User: The target is PqqA binding protein 2 from Pseudomonas putida: MNLIDRQQALALGRGLRLDWEPRKACHVLLYAGGIIELNASAGWVLELLDGHSTVATVIDRLAQRFPNVPGLEEDVLAFLEVARAKSWIE

The starting antibody Fv is: VH: EVQLVQSGAEVKKPGSSVKVSCKASGGSIRYSIISWVRQAPGQGLEWMGVIITFFGITNYAQKFQGRVTITADESTSTAYMELSSLRSEDTAVYYCARRDPASRFLGYWGQGTLVTVSS VL: NFMLTQPHSVSESPGKTVTISCTRSSGSIGDDALQWYQQRPGSAPTTVIYEYNKRPSGVPDRFSGSIDSSSNSASLTISGLKTEDEADYYCQSYDSSSNIFVFGGGTKLTVL

Where do they meet?

Reply: Mainly at CDR-H2. VH Phe55 nestles among target Ser41, Ala42, Val45, Asp75, Val76 and Phe79, flanked by VH Phe54 and Ile57, while VH Arg104 and VL Tyr94 engage target Glu81. All structures and binding outcomes here are computed, not measured. Numbering is sequential along each chain, and residues not assigned to VH or VL are the target's.

User: What does VH Phe55Leu/Ile57Trp/Arg104His do?

Reply: It is predicted to bind far worse than the start, our reference. Two hydrophobic contact residues and a salt bridge to Glu81 change together, and no reliable pose emerges to separate their effects.

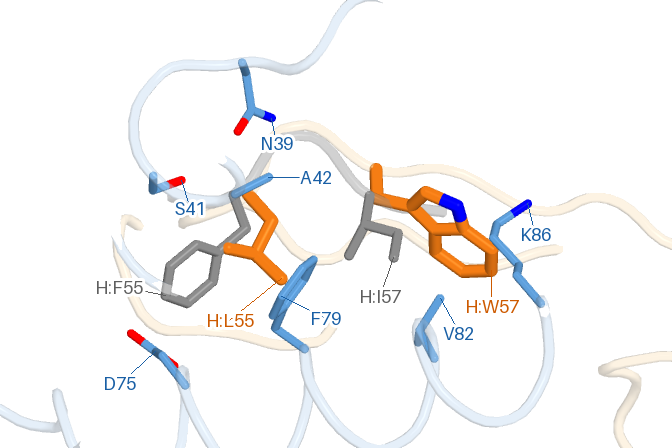
VH Phe55Leu/Ile57Trp near Phe79 and Val82, with old side chains gray, new ones orange and target residues blue. Dashes in these pictures mark polar contacts in a single prediction; the text follows the consensus of the predictions, so the two can differ.

User: And VH Tyr31Phe/Ile57Thr with VL Arg55Lys?

Reply: This is predicted to be tolerated, without displacing the reference. VH Phe31 keeps Val69 but loses Pro70, and the smaller VH Thr57 keeps Phe79 and Val82 but loses Lys86 and Trp88. VL position 55 makes no lasting contact either way.

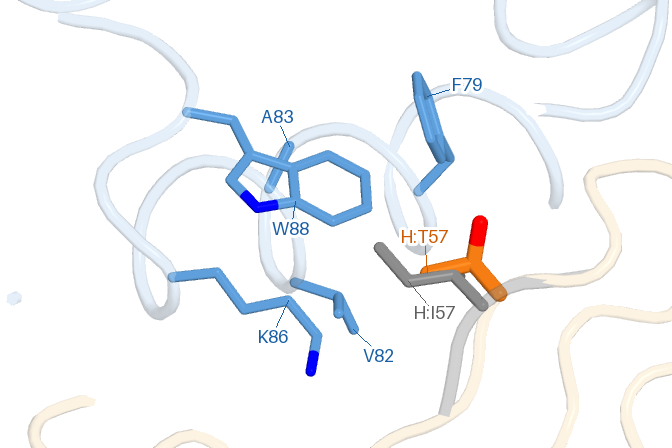
VH Ile57Thr beside target Phe79, Val82 and Trp88.

User: What about VH Phe54Asn/Ile57Glu with VL Ser96Tyr?

Reply: Predicted binding is far worse, and the pose is uncertain. Putting a carboxylate where VH Ile57 meets Phe79 and Trp88 may be costly, though this trial does not isolate it.

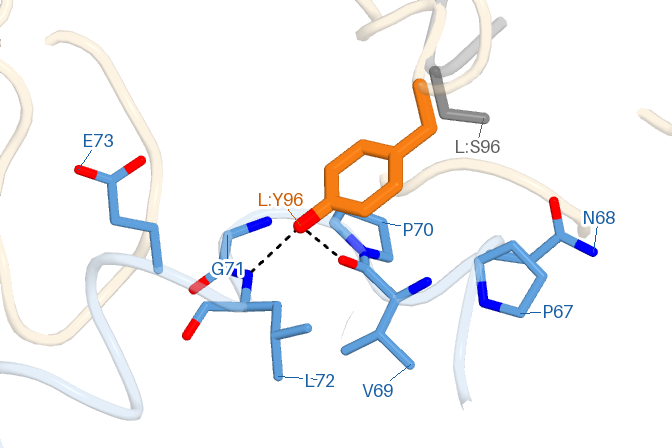
VL Ser96Tyr near target Pro67 through Glu73, with the old binder overlaid on the new pose.

User: How does VH Tyr31Asn/Thr53Leu/Phe55Thr fare?

Reply: It is predicted to be severely damaging. The new contacts cannot be trusted, but threonine probably cannot fill the space VH Phe55 occupies against Val45, Val76 and Phe79.

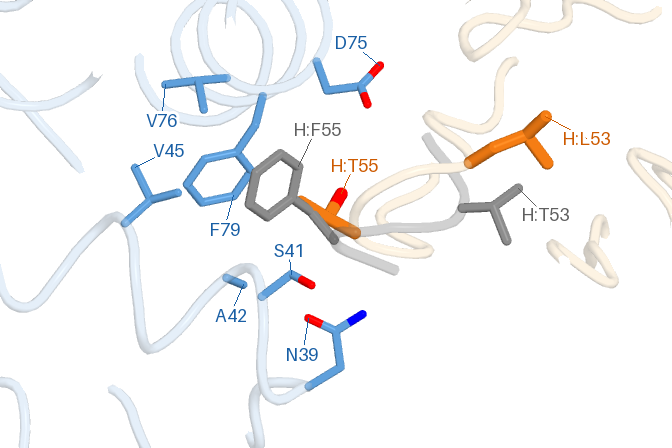
VH Thr53Leu/Phe55Thr near target Asn39, Val45 and Phe79.

User: VH Phe54Leu/Gly56Ile with VL Ser97Phe?

Reply: This is predicted to bind worse. VH Leu54 keeps its backbone hydrogen bonds but loses Leu72, and VL Asn99 loses its bond to the Glu81 backbone. New packing by VH Ile56 against Asn39 and VL Phe97 against Asn2 apparently falls short of compensating.

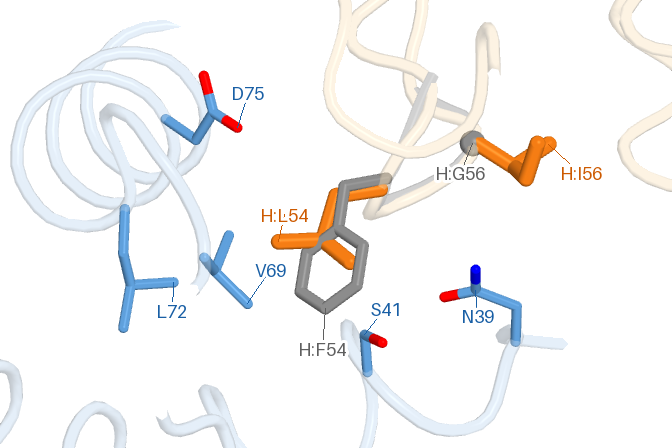
VH Phe54Leu/Gly56Ile near target Asn39, Ser41 and Leu72.

User: What of VH Ile52Val/Phe54Leu with VL Asp32Asn?

Reply: Predicted binding is about level, so the reference stays. VH Val52 adds Asp75, VH Leu54 trades Leu72 for Phe66 and loses its bond to Ser41, and VL Asn32 grazes Leu3. New hydrogen bonds from VH Arg104 to Met1 and Asn2 may offset the losses.

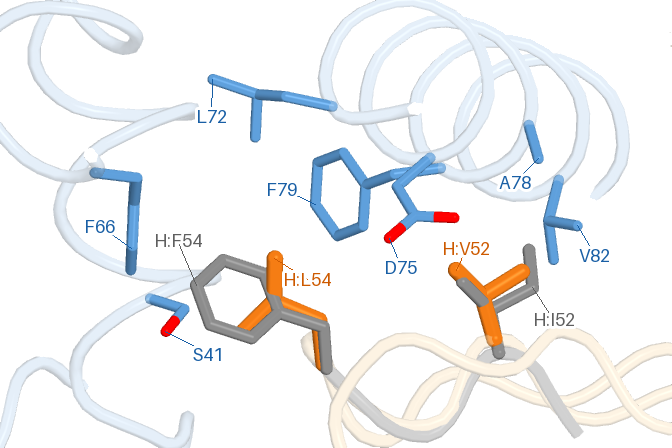
VH Ile52Val/Phe54Leu near target Phe66, Leu72 and Ala78.

User: And VH Ile52Val/Ile57Leu/Arg104His?

Reply: The set is predicted to be damaging. Both aliphatic replacements keep their partners, but VH His104 exchanges the Glu81 salt bridge for a hydrogen bond to Glu74. VL Tyr94 and Asn99 also lose their bonds to Glu81, suggesting a cost to leaving it unpartnered.

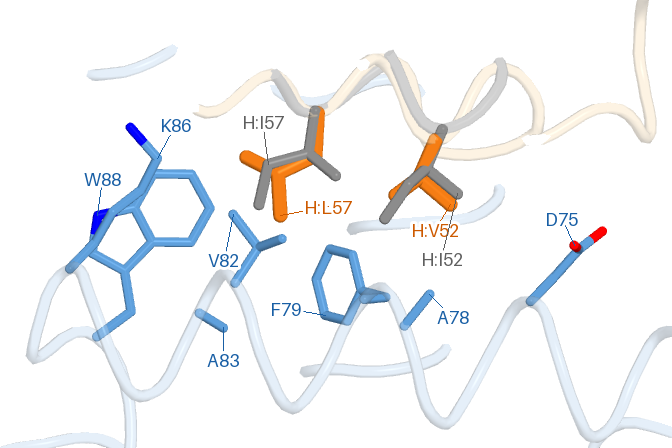
VH Ile52Val/Ile57Leu near target Ala78, Phe79 and Trp88.

User: What does VL Tyr94Lys do?

Reply: It is predicted to bind better and becomes the reference. A hydrogen bond to Glu81 turns into a salt bridge, and VH Arg104 gains one with Glu74, although VL Asn99 loses its backbone partner. This lone substitution suggests that positive charge suits the helix's acidic face.

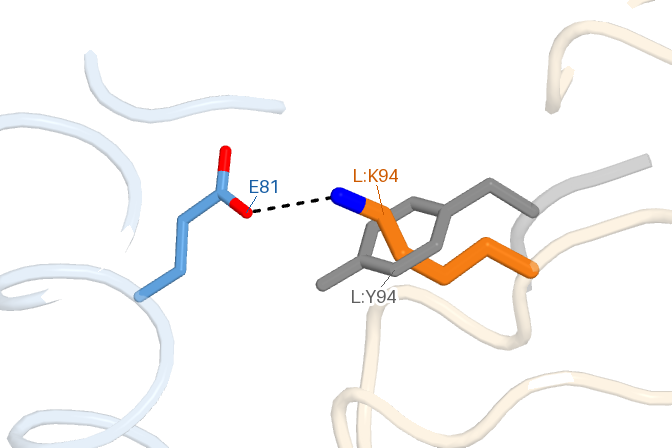
VL Tyr94Lys beside target Glu81.

User: How about VH Tyr31His/Gly56Asp/Ile57Leu?

Reply: Predicted to be slightly advantageous, all three enter the reference. VH Asp56 rests against Asn39, which glycine only brushes, while VH His31 loses Pro70 and VH Leu57 loses Lys86 but retains its hydrophobic partners. None can be credited individually.

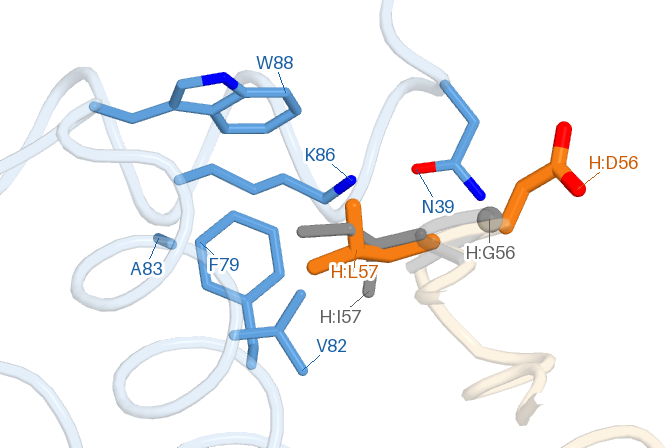
VH Gly56Asp/Ile57Leu near target Asn39, Phe79 and Trp88.

User: VH Phe54Leu/Leu57Val with VL Asp32Asn?

Reply: These are predicted to be tolerated but are not carried forward. VH Leu54 exchanges Phe66 and Leu72 for Asp75, VH Val57 loses Val82, and VL Asn32 drops a hydrogen bond to Asn2. Other VL contacts with Met1 and Asn2 may compensate.

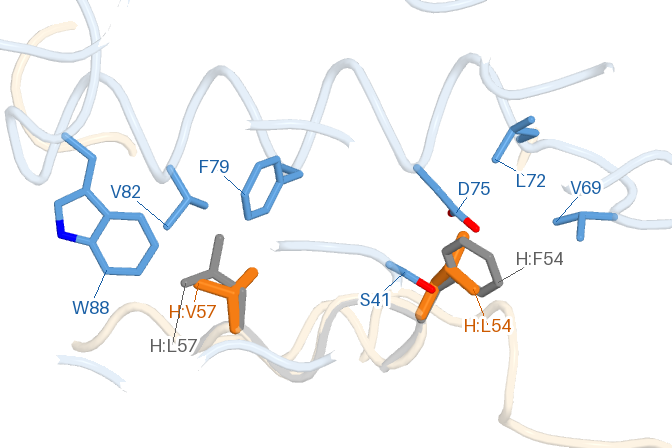
VH Phe54Leu/Leu57Val near target Leu72, Phe79 and Val82.

User: What about VH Ile52Val alone?

Reply: It is predicted to bind worse. Valine still touches Ala78, but VH Asp56 loses Asn39 and VH Asn59 loses Val82, despite gains nearby. The missing methyl may shift the loop, with a cost that depends on context, since one earlier combination tolerates it.

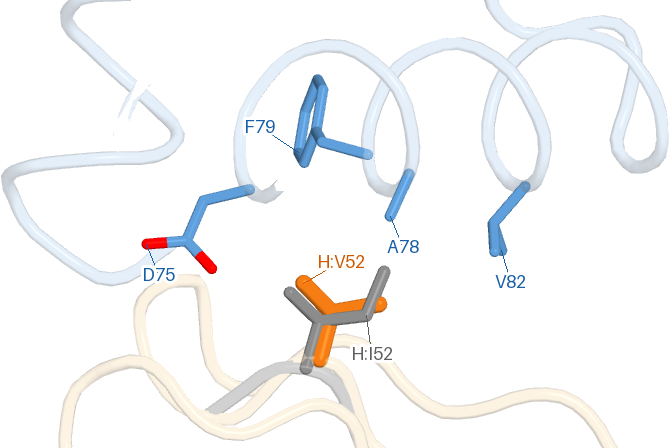
VH Ile52Val beside target Ala78 and Val82.

User: And VH Asp56Ser?

Reply: Predicted binding hardly moves, and the reference stands. Serine keeps the Asn39 contact and adds a hydrogen bond, so a negative charge seems unnecessary here.

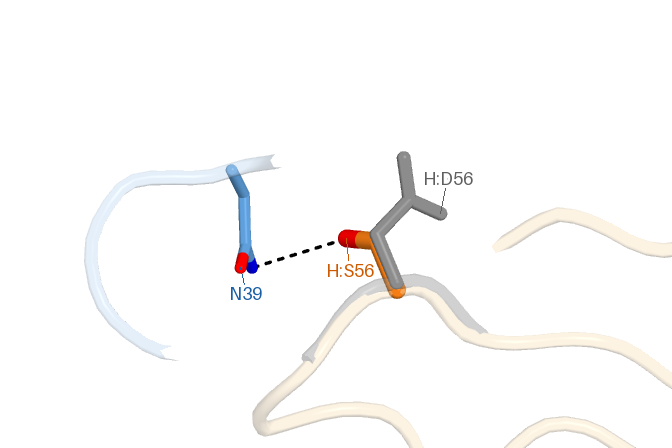
VH Asp56Ser beside target Asn39.

User: VL Ser96Ile?

Reply: It is predicted to be tolerated, leaving the reference in place. Packing moves from Asn2 to the more hydrophobic Met1 and Leu3, apparently an even trade.

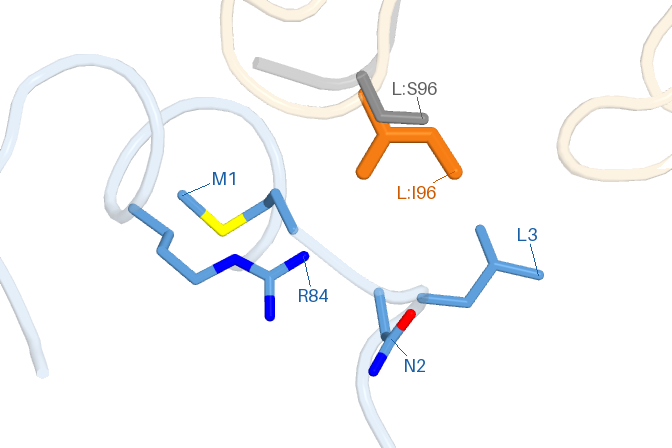
VL Ser96Ile near target Met1, Asn2 and Leu3.

User: How does VH Phe54Leu/Ala102Lys/Arg104His compare?

Reply: It is predicted to match the reference, which stays. VH Leu54 swaps Leu72 for Asp75, VH Lys102 finds no stable partner, and VH His104 loses the Glu74 salt bridge. A new bond from VH Arg99 to the Glu74 backbone may cushion that loss.

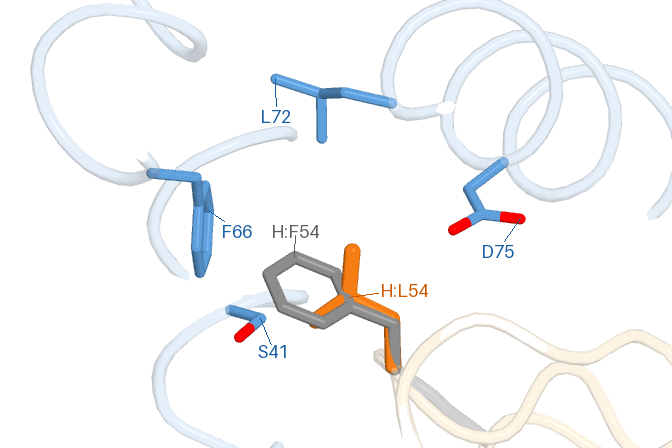
VH Phe54Leu near target Phe66, Leu72 and Asp75.

User: What of VH Ile52Tyr/Pro101Asn with VL Ser97Ile?

Reply: This is predicted to bind far worse. VH Tyr52 adds Val82, while the other two positions remain marginal contacts. However, VH Phe54 loses Phe66, VH Asn59 loses Val82 and VH Arg104 loses Glu74, perhaps because the bulky tyrosine displaces its neighbors.

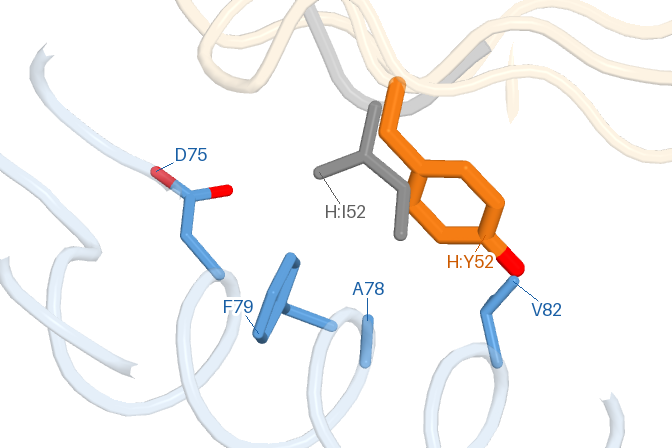
VH Ile52Tyr beside target Ala78 and Val82.

User: VH Thr53Leu with VL Asp32Thr/Asn99Trp?

Reply: The prediction is neutral, so the reference holds. VL Trp99 adds a hydrogen bond to Glu81, but VL Thr32 gives one up at Asn2. VH position 53 still only skims Asn39.

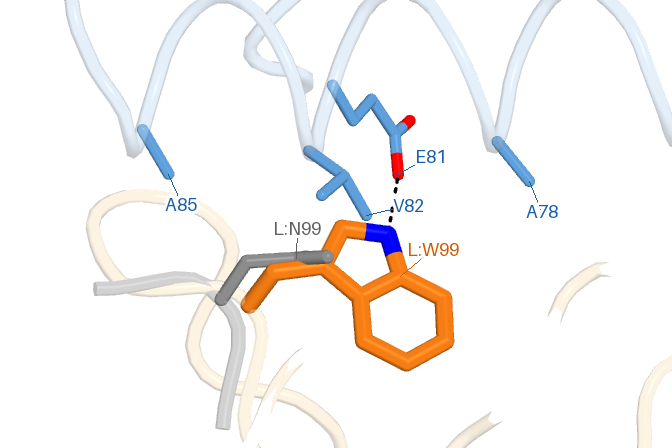
VL Asn99Trp near target Glu81 and Val82.

User: And VH Thr58Trp?

Reply: It is predicted to be tolerated, with no change of reference. The bond to Lys86 uses the binder's backbone and survives, which probably explains why the side chain matters little.

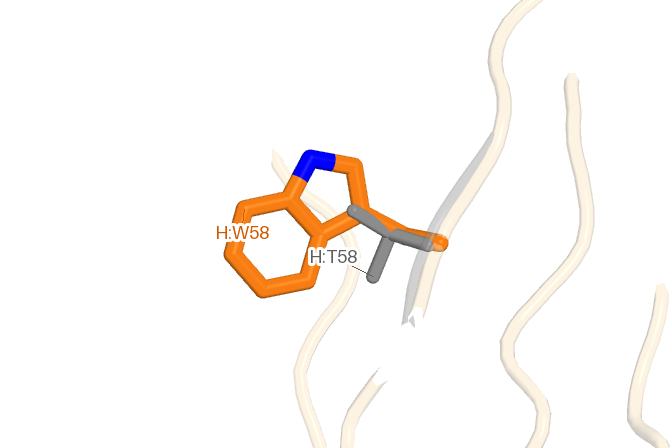
VH Thr58Trp, with no target residue close enough to draw.

User: What does VH Ala102Lys/Ser103Gly with VL Ser96Ala do?

Reply: It is predicted to bind slightly better and becomes the reference. Neither VH position holds a stable contact before or after, and VL Ala96 touches Asn2 as serine does, so the contacts do not explain the gain.

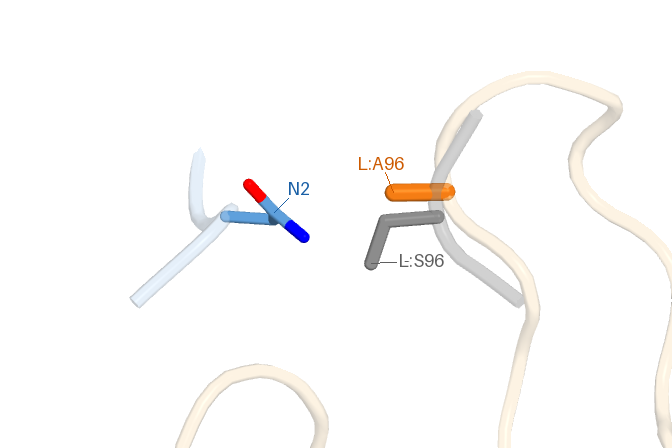
VL Ser96Ala beside target Asn2.

User: How about VH Ile33Gln/Phe54Thr with VL Asp31Ser?

Reply: Predicted binding is about equal, and the reference remains. VH Thr54 sheds the ring's packing but keeps its backbone bond to Asn39, and VL Ser31 loses a backbone bond to Asn2. VH Gln33 may compensate by hydrogen bonding to Asp75 and the Glu74 backbone.

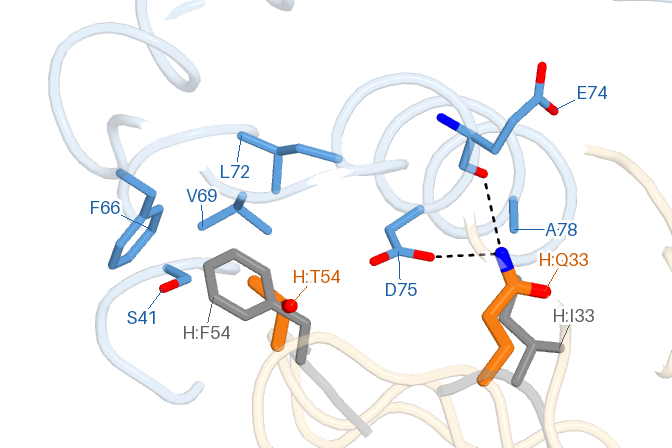
VH Ile33Gln/Phe54Thr near target Phe66, Glu74 and Asp75.

User: Which design is best overall?

Reply: The one carrying VH Tyr31His/Gly56Asp/Ile57Leu/Ala102Lys/Ser103Gly and VL Tyr94Lys/Ser96Ala. It is predicted to bind far better than the start, with a confidently modeled interface.

Its sequence is: VH: EVQLVQSGAEVKKPGSSVKVSCKASGGSIRHSIISWVRQAPGQGLEWMGVIITFFDLTNYAQKFQGRVTITADESTSTAYMELSSLRSEDTAVYYCARRDPKGRFLGYWGQGTLVTVSS VL: NFMLTQPHSVSESPGKTVTISCTRSSGSIGDDALQWYQQRPGSAPTTVIYEYNKRPSGVPDRFSGSIDSSSNSASLTISGLKTEDEADYYCQSKDASSNIFVFGGGTKLTVL

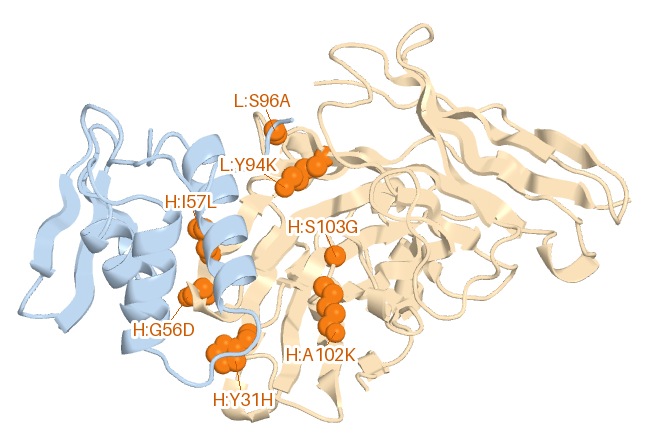
The final complex, with the target pale blue, the binder pale orange and substituted side chains as orange spheres.

User: What does this target want from a binder?

Reply: The predictions favor a hydrophobic CDR-H2 with positive charge nearby: VH Phe55 against Val45, Val76 and Phe79, VH Ile52 on Ala78, and leucine or isoleucine at VH 57 against Phe79, Val82 and Trp88. VL Lys94 opposite Glu81 is the clearest single gain. VH Arg99 and Arg104 add salt bridges, though the latter is sometimes replaceable. VH 54 and 58 supply backbone hydrogen bonds and can accept varied side chains.

The predictions disfavor shortening VH Ile52. On evidence from combined substitutions only, they also disfavor tyrosine there, removing the VH Phe55 ring, and glutamate or tryptophan at VH 57.